The target was the PRC barrel domain of ribosome maturation factor RimM from Albidiferax ferrireducens.

Target sequence: KDEYYWVDLIGLNVVNREGVAMGTVKELLSTGAQTVLVLEYSQDGKAQERMIPFVSVYIDEVDLPGHRILVDWQADF

Starting nanobody (VHH), numbered sequentially along the chain: DVQLVESGGGLVQPGGSLRLSCAASGFTFSDYQMSWFRQAPGKEREFIGAILWRSGSTYYADSEKGRFTISRDNSKNTLYLQMNSLRPEDTAVYYCAAISLRSGEVFGDYEYWGQGTLVTVSS

This is the structural model for those sequences.
Amino acid sequence: KDEYYWVDLIGLNVVNREGVAMGTVKELLSTGAQTVLVLEYSQDGKAQERMIPFVSVYIDEVDLPGHRILVDWQADF
Amino acid sequence: DVQLVESGGGLVQPGGSLRLSCAASGFTFSDYQMSWFRQAPGKEREFIGAILWRSGSTYYADSEKGRFTISRDNSKNTLYLQMNSLRPEDTAVYYCAAISLRSGEVFGDYEYWGQGTLVTVSS
């Protein structure tokens, strides 16, 4: 099964199905009911943040050797 | 031995403020995500917010943003919850909780919980 430790996901590059860079995993957030990827990306020289729930509906692939997570997520979500 | 102990609860009038503390022993806060939860009688436990391990950034449930502030003092191993503009619906037992970033699995539950401190908001 796809079991991951939090430290394994920190720093991975997140890309959506269209090849759009969504950011890098800065941290994770647990709400008790859900785990959320907290991504950081740069827009116009400013650090921005994006949150993507870590669930199979949105997470297509975790590629640890490739340092990448593929997601079904759009930048305006 | 890991222990979380909440304090600072009590009776407060609507519109008032209260600061809760969570003292930790047996571990170092910087290795854990720390969070506040609450549970009102007869309701499910509700996430309030968290302070993240690396950045120290705080995240709040949407309904609580703007009224509550989470902070921590790593030198004292203490987490705080500042609550302002309190309402009767904020009446609950408030808990702090911790999950390890090194040993925690992505889908794992919070590992440590305090015993809770009661906050009552009433006229």

Every structure and binding outcome here came from computation, not measurement.

## Mutant 1: L52K and S57V

The L52K/S57V mutant, set against the starting design, was predicted to be a far weaker binder. In the binder's CDR2, Leu52 had rested against target Glu27 and Leu29, while Ser57 had no stable partner. The mutant could not be placed reliably on the target. Losing leucine's nonpolar packing may have mattered, but either mutation could have been responsible. The starting design remained the current lead.

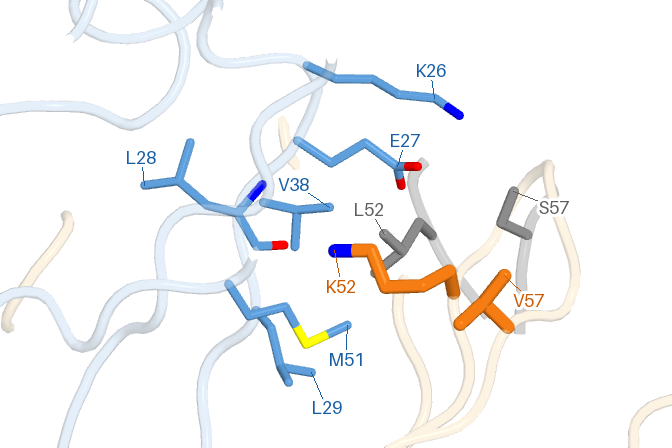
L52K and S57V near target Glu27 and Leu29, with old side chains in gray, new ones in orange and target residues in blue. Dashes in these pictures mark polar contacts in a single prediction; the text counts only contacts that most of the models share.

## Mutant 2: Q33E

The Q33E mutation was neutral for predicted binding and was not kept. Gln33, in CDR1, had touched target Trp6 and Leu29 and hydrogen-bonded to the Ser30 backbone. Glutamate lost the Leu29 contact but preserved the others, which suggested that a polar side chain of similar length could do much the same job.

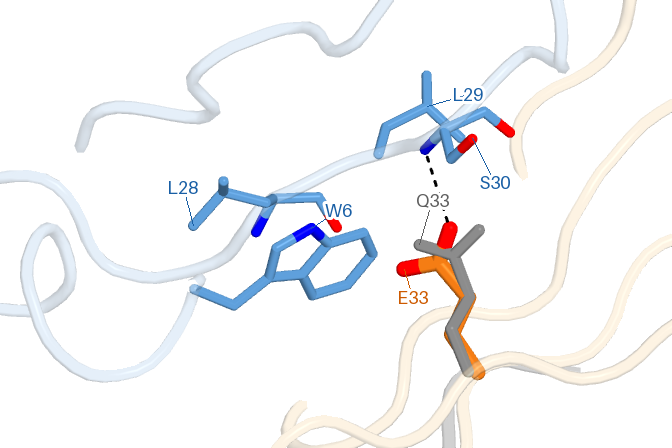
Q33E beside target Trp6, Leu29 and Ser30.

## Mutant 3: R102I and G104M

With R102I and G104M, the binder was expected to bind about as tightly, and the current lead stood. CDR3 residue 102 only grazed target Val7, whether arginine or isoleucine. Binder residue 104 kept its hydrogen bond to target Trp6. That bond joined the two backbones, which probably explained why it tolerated a new side chain.

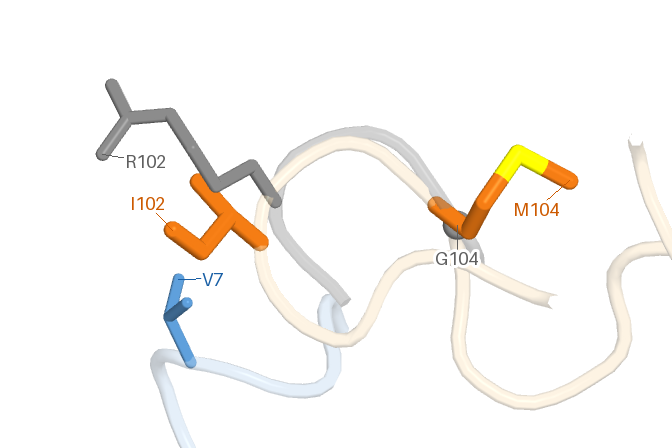
R102I and G104M with target Val7.

## Mutant 4: G56S

The G56S mutant was modelled as roughly equivalent in binding to the current lead and was set aside. Neither glycine nor serine at this CDR2 position made lasting contact with the target. Binder Tyr59 lost its hydrogen bond to target Glu49, a hint that this bond contributed little.

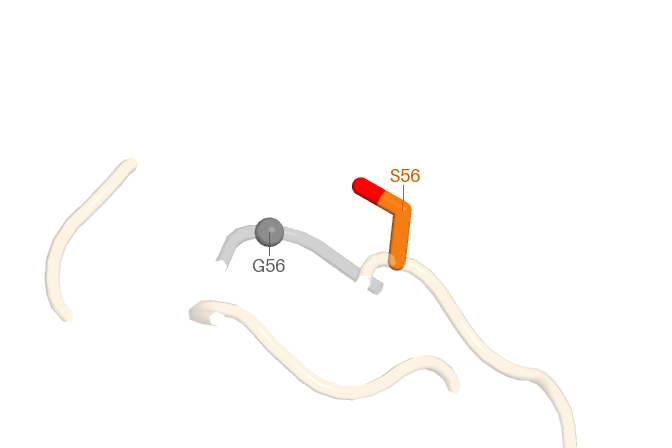
G56S, with no target residue close enough to be drawn.

## Mutant 5: Y110R

The Y110R mutation badly hurt predicted binding and was discarded. Tyr110, in CDR3, had lain against target Ser30 and Gly32 and hydrogen-bonded to the Ser30 backbone. No trustworthy bound arrangement emerged for the mutant. Small residues leave backbone exposed for a flat ring to cover, and a flexible, charged arginine was plausibly a poor substitute.

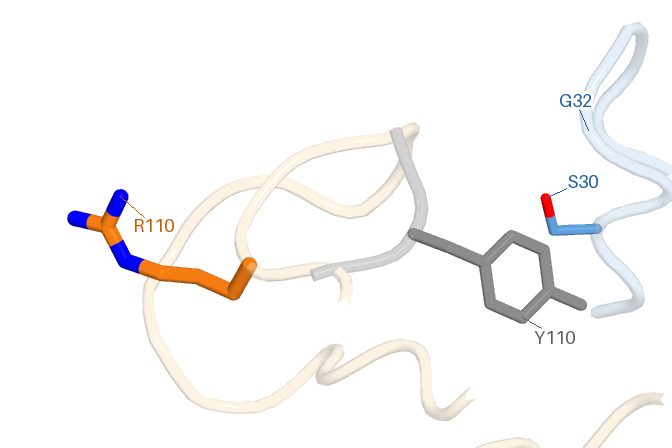
Y110R laid onto the earlier design's pose, beside target Ser30 and Gly32.

## Mutant 6: R54K and S55I

With R54K and S55I, the binder was expected to hold on about as well, so neither was adopted. Binder Lys54 stayed against target Glu27 but lost arginine's contact with Ile10. Binder Ile55 gave up serine's side-chain hydrogen bond to target Glu27 and instead met Lys26 and Val38. Both positions kept their backbone hydrogen bonds to Glu27, which may have anchored the loop while the side chains traded contacts.

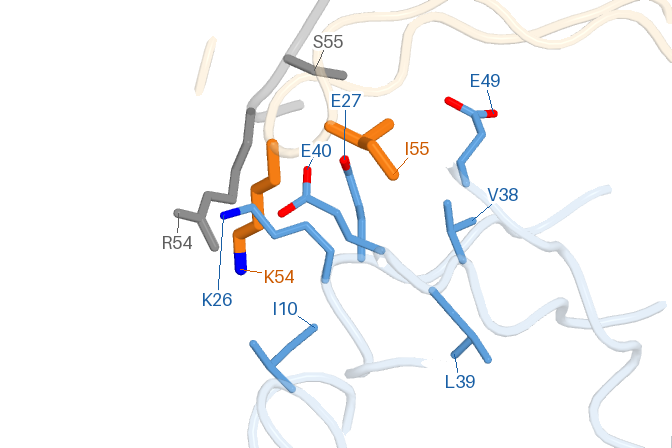
R54K and S55I near target Ile10, Lys26, Glu27 and Val38, with the old binder laid onto the new pose.

## Mutant 7: Y59D

The Y59D mutant was predicted to be a weaker binder than the current lead and was dropped. Tyr59, in CDR2, had covered target Leu29, Glu49 and Met51 and hydrogen-bonded to Glu49. The mutant's placement was uncertain, but a short, negative aspartate seemed ill suited to two hydrophobic neighbours and an acidic one.

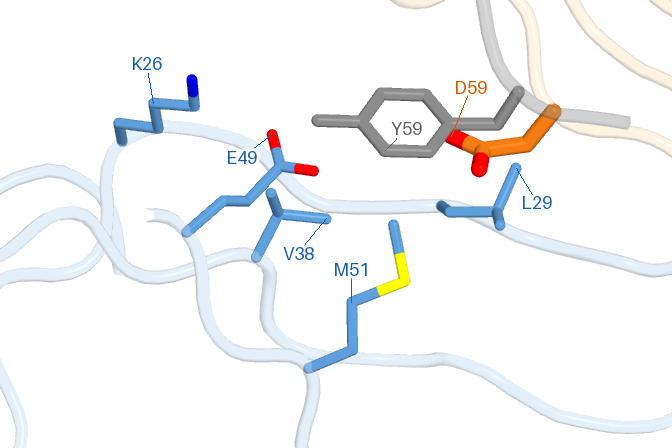
Y59D with target Leu29, Glu49 and Met51.

## Mutant 8: S57Y

The S57Y mutation made little difference to computed binding and was not retained. Binder Tyr57 reached target Glu49, where serine had made no consistent contact. Elsewhere, target Leu28 gained a backbone hydrogen bond with binder Gln33 and lost contact with binder Val106. Simply reaching the target was evidently not enough to bring a gain.

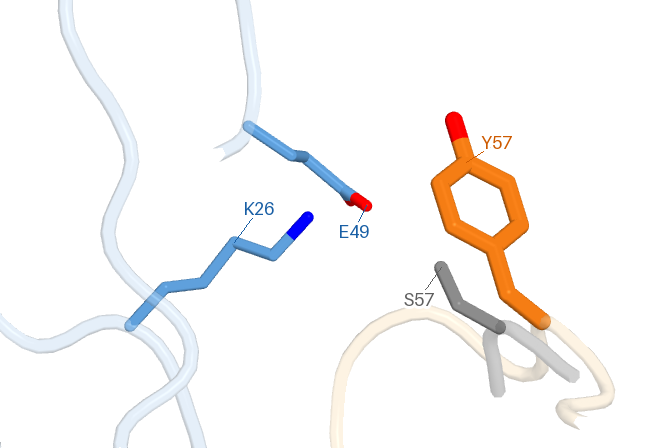
S57Y near target Lys26 and Glu49.

## Mutant 9: S55D and Y59N

With S55D and Y59N, the binder was expected to bind less tightly, and the pair was rejected. There was no dependable model of the complex. Aspartate would have put a negative charge where binder Ser55 had hydrogen-bonded to target Glu27, while asparagine removed the ring that covered target Leu29 and Met51. Either could have caused the loss.

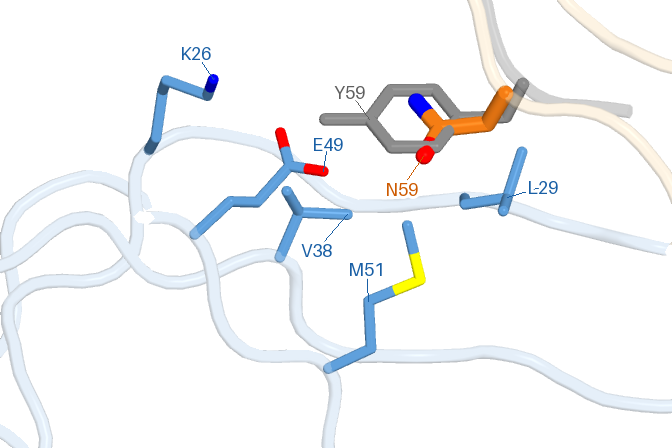
Y59N with target Leu29, Glu49 and Met51.

## Mutant 10: L101Y and S103E

The L101Y/S103E mutant, compared with the current lead, was a stronger predicted binder. In CDR3, Leu101 had touched target Trp6, whereas Tyr101 lay against Val7 and Ile10. The longer aromatic side chain seemed to suit this hydrophobic patch on and just beyond a target helix. Binder residue 103 only brushed target Tyr5 before and after, making L101Y the likelier cause, although this pair alone could not prove it. Both mutations were carried forward.

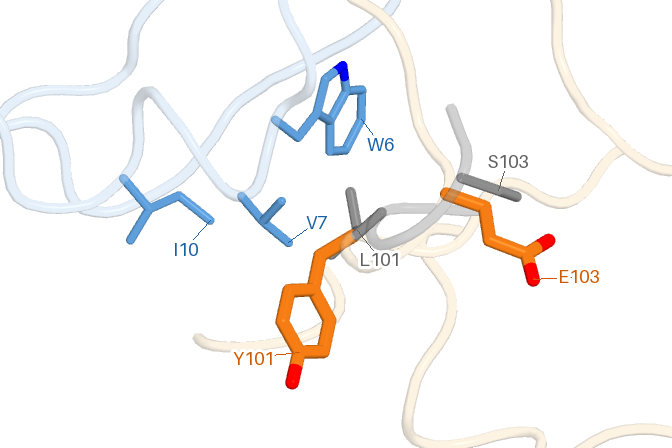
L101Y and S103E with target Trp6, Val7 and Ile10.

## Mutant 11: Y101L

The Y101L reversion hurt predicted binding. Binder Leu101 returned to target Trp6 and gave up Val7 and Ile10. Because binder Glu103 stayed in place, this comparison isolated position 101 and supported crediting the preceding gain to tyrosine. The current lead kept Tyr101.

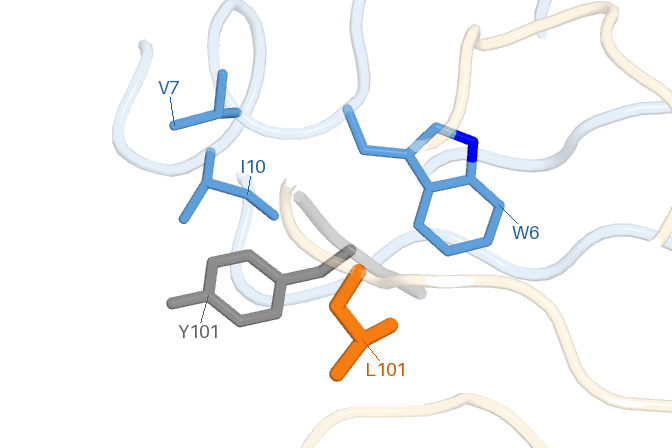
Y101L beside target Trp6, Val7 and Ile10.

## Mutant 12: I99V and Y110W

With I99V and Y110W, the binder was expected to bind more weakly, and neither was kept. Binder Val99 still touched target Trp6, as isoleucine had. Binder Trp110 stayed against target Ser30, but hydrogen-bonded to its side chain instead of its backbone. The smaller valine or the bulkier tryptophan may have fitted less snugly, but their effects could not be separated.

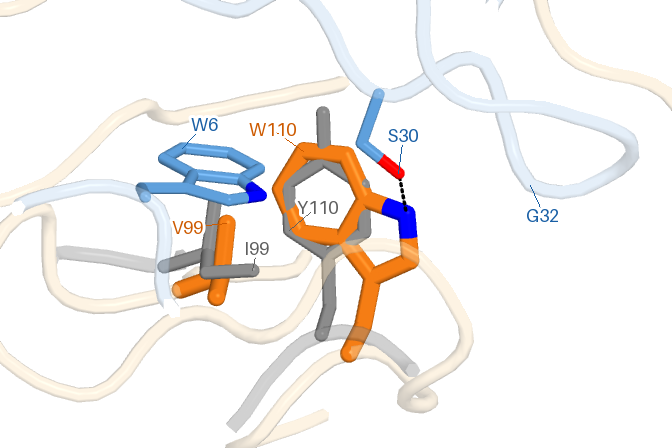
I99V and Y110W with target Trp6, Ser30 and Gly32.

## Mutant 13: L52F and R102L

The L52F/R102L mutant was modelled as a weaker binder than the current lead and was discarded. Binder Phe52 kept leucine's contacts with target Glu27 and Leu29 and added Val38, while binder residue 102 still only skimmed target Val7. Binder Tyr59 lost its hydrogen bond to target Glu49, but that had been harmless before. The contacts did not clearly explain the decline.

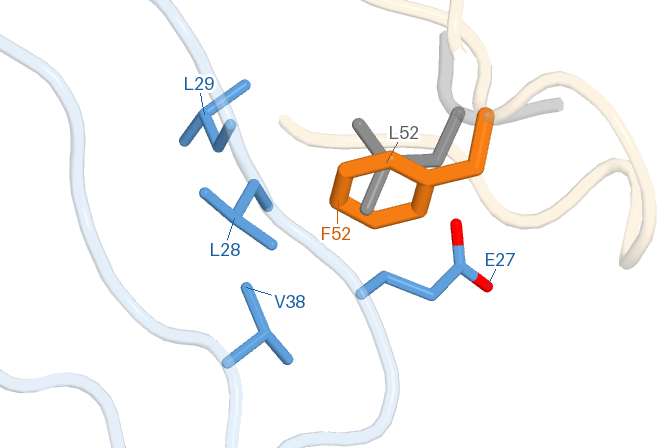
L52F near target Glu27, Leu29 and Val38.

## Mutant 14: L52R

The L52R mutation left predicted binding about the same, and the current lead was unchanged. Binder Arg52 preserved the packing against target Glu27 and Leu29 and added salt bridges to Glu27 and Glu49. Binder Tyr59, however, lost its Glu49 hydrogen bond and its contact with target Met51. These losses, or the cost of stripping water from charged groups, may have cancelled the benefit. Positive charge at position 52 was thus unlikely to explain mutant 1 by itself.

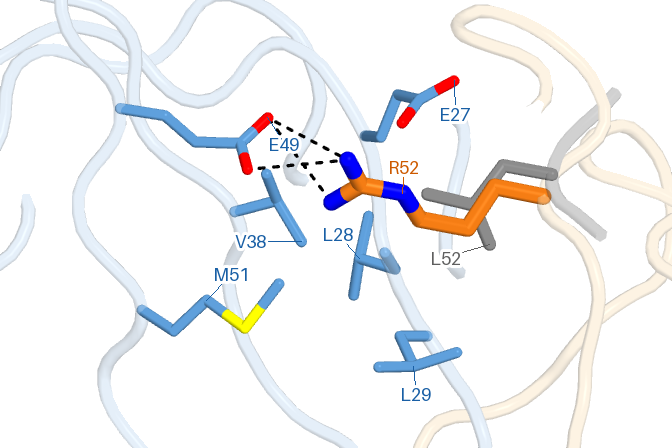
L52R with target Glu27, Leu29, Glu49 and Met51.

## Mutant 15: Y101F and E103S

With Y101F and E103S, the binder was expected to bind more tightly. Binder Phe101 held the same target residues as tyrosine, Val7 and Ile10, and the restored Ser103 remained at the fringe of target Tyr5. Binder Trp53 also gained contacts with target Trp6, Ile10 and Glu27. Removing a hydroxyl may have suited the nonpolar patch, although neither mutation was tested alone against this lead. The mutant became the current lead, differing from the start only by L101F.

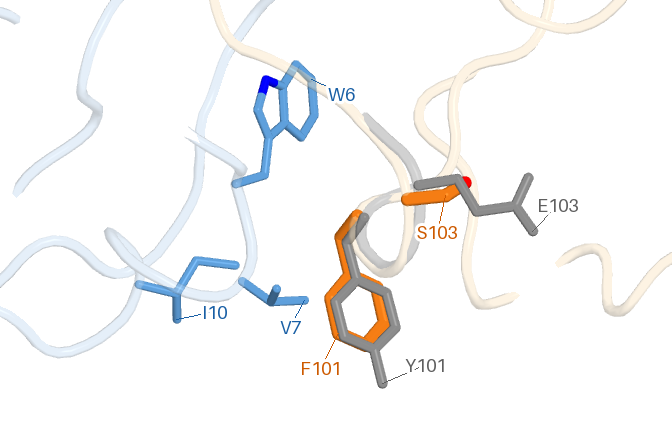
Y101F and E103S with target Trp6, Val7 and Ile10.

## Mutant 16: Y59V and G104M

The Y59V/G104M mutant, set against the current lead, was a far weaker predicted binder and was dropped. Binder Val59 still met target Leu29 but lost tyrosine's interactions with Met51 and Glu49. Binder Met104 kept the backbone bond to target Trp6 and added packing against it. G104M had been tolerated in mutant 3, so suspicion fell on Y59V, though the background differed.

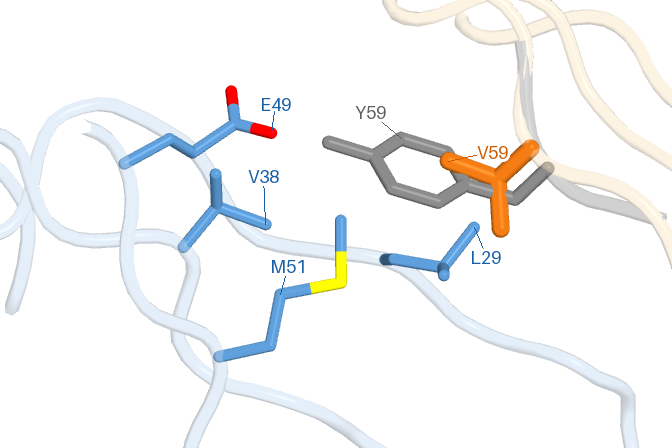
Y59V near target Leu29, Glu49 and Met51.

## Mutant 17: Q33G and F107Y

The Q33G and F107Y mutations sharply reduced predicted binding and were rejected. Binder Gln33 had touched target Leu29 and Ser30 and hydrogen-bonded to the Ser30 backbone, and glycine lost all of this. Binder Tyr107 kept phenylalanine's contact with target Phe54 while exchanging Glu3 for Lys1. The missing side chain at position 33 looked the likelier cause, but it was not isolated.

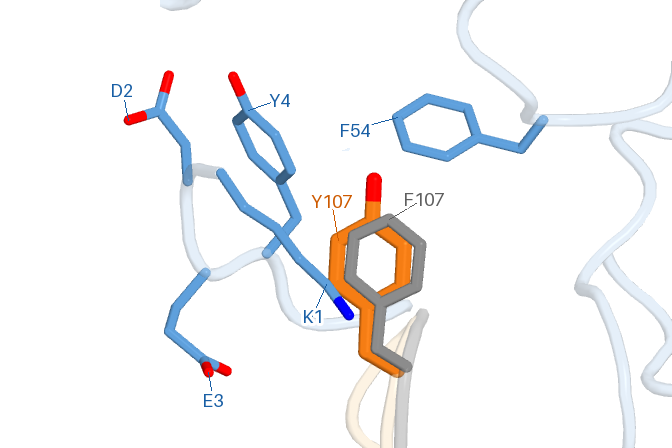
F107Y with target Lys1, Glu3 and Phe54.

## Mutant 18: Y110F

With Y110F, the binder was expected to bind more tightly, and this mutant became the current lead. Binder Phe110 gave up the hydrogen bond to the target's Ser30 backbone, stayed against Ser30 and regained contact with Gly32. A hydroxyl must shed water to bond at an interface, so its net value can be small. Here the plain ring may have settled more comfortably without it.

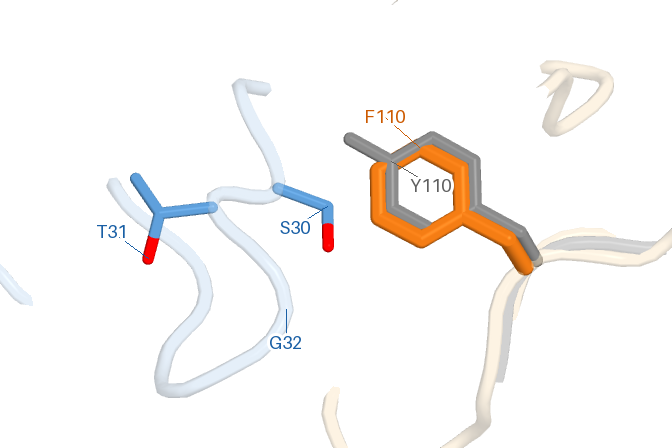
Y110F beside target Ser30, Thr31 and Gly32.

## Mutant 19: Y59N and E105W

The Y59N/E105W mutant was computed to be a weaker binder than the current lead and was not kept. Binder Asn59 retained target Leu29 but lost Met51. Binder Trp105 packed against target Glu3 and Tyr5, removing a negative charge that had sat near Glu3, while binder Phe107 lost contact with target Phe54. Any relief of repulsion was apparently outweighed, and either mutation could have contributed.

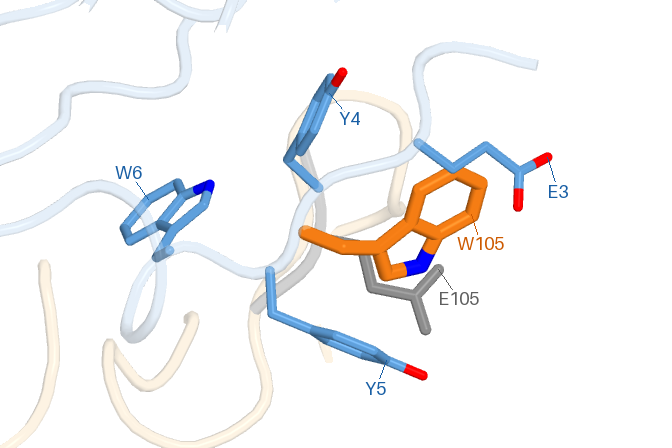
E105W near target Glu3 and Tyr5.

## The final design

The best design overall was mutant 18, which carried L101F and Y110F. It was predicted to bind far better than the starting design, with a confidently modelled interface.

Final sequence: DVQLVESGGGLVQPGGSLRLSCAASGFTFSDYQMSWFRQAPGKEREFIGAILWRSGSTYYADSEKGRFTISRDNSKNTLYLQMNSLRPEDTAVYYCAAISFRSGEVFGDFEYWGQGTLVTVSS

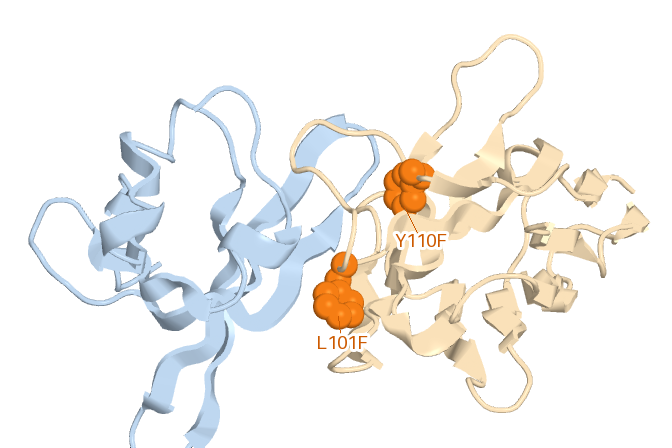
The whole final complex, with the target in pale blue, the binder in pale orange and the L101F and Y110F side chains as orange spheres.

## What this target wanted from a binder

The predictions favored plain aromatic rings at two CDR3 positions: Phe101 against target Val7 and Ile10, and Phe110 against target Ser30 and Gly32. They also favored keeping binder Tyr59 over target Leu29 and Met51. Every mutant that replaced it fared worse, although only Y59D did so alone, and its hydrogen bond appeared dispensable. Binder position 33 seemed to need a side chain able to bond to the target's Ser30 backbone, either glutamine or glutamate. Leucine sufficed at binder position 52, with arginine about equal.

Backbone hydrogen bonds tied binder residues 54 and 55 to target Glu27, binder Gly104 to target Trp6, and binder Val106 to target Tyr4 and Thr35. Around them, binder Trp53 and Ile99 met target Trp6, binder Val106 and Phe107 met target Phe54, and framework Phe37 and Phe47 met target Thr31. None of these packing residues was tested alone.

The predictions argued against arginine at binder position 110, short side chains at 59 and a return to leucine at 101. With less certainty, since the mutations came in pairs, they disfavored glycine at 33, tryptophan at 110, and lysine or phenylalanine at 52. Overall, they favored well-fitted nonpolar rings over extra salt bridges or hydroxyl groups.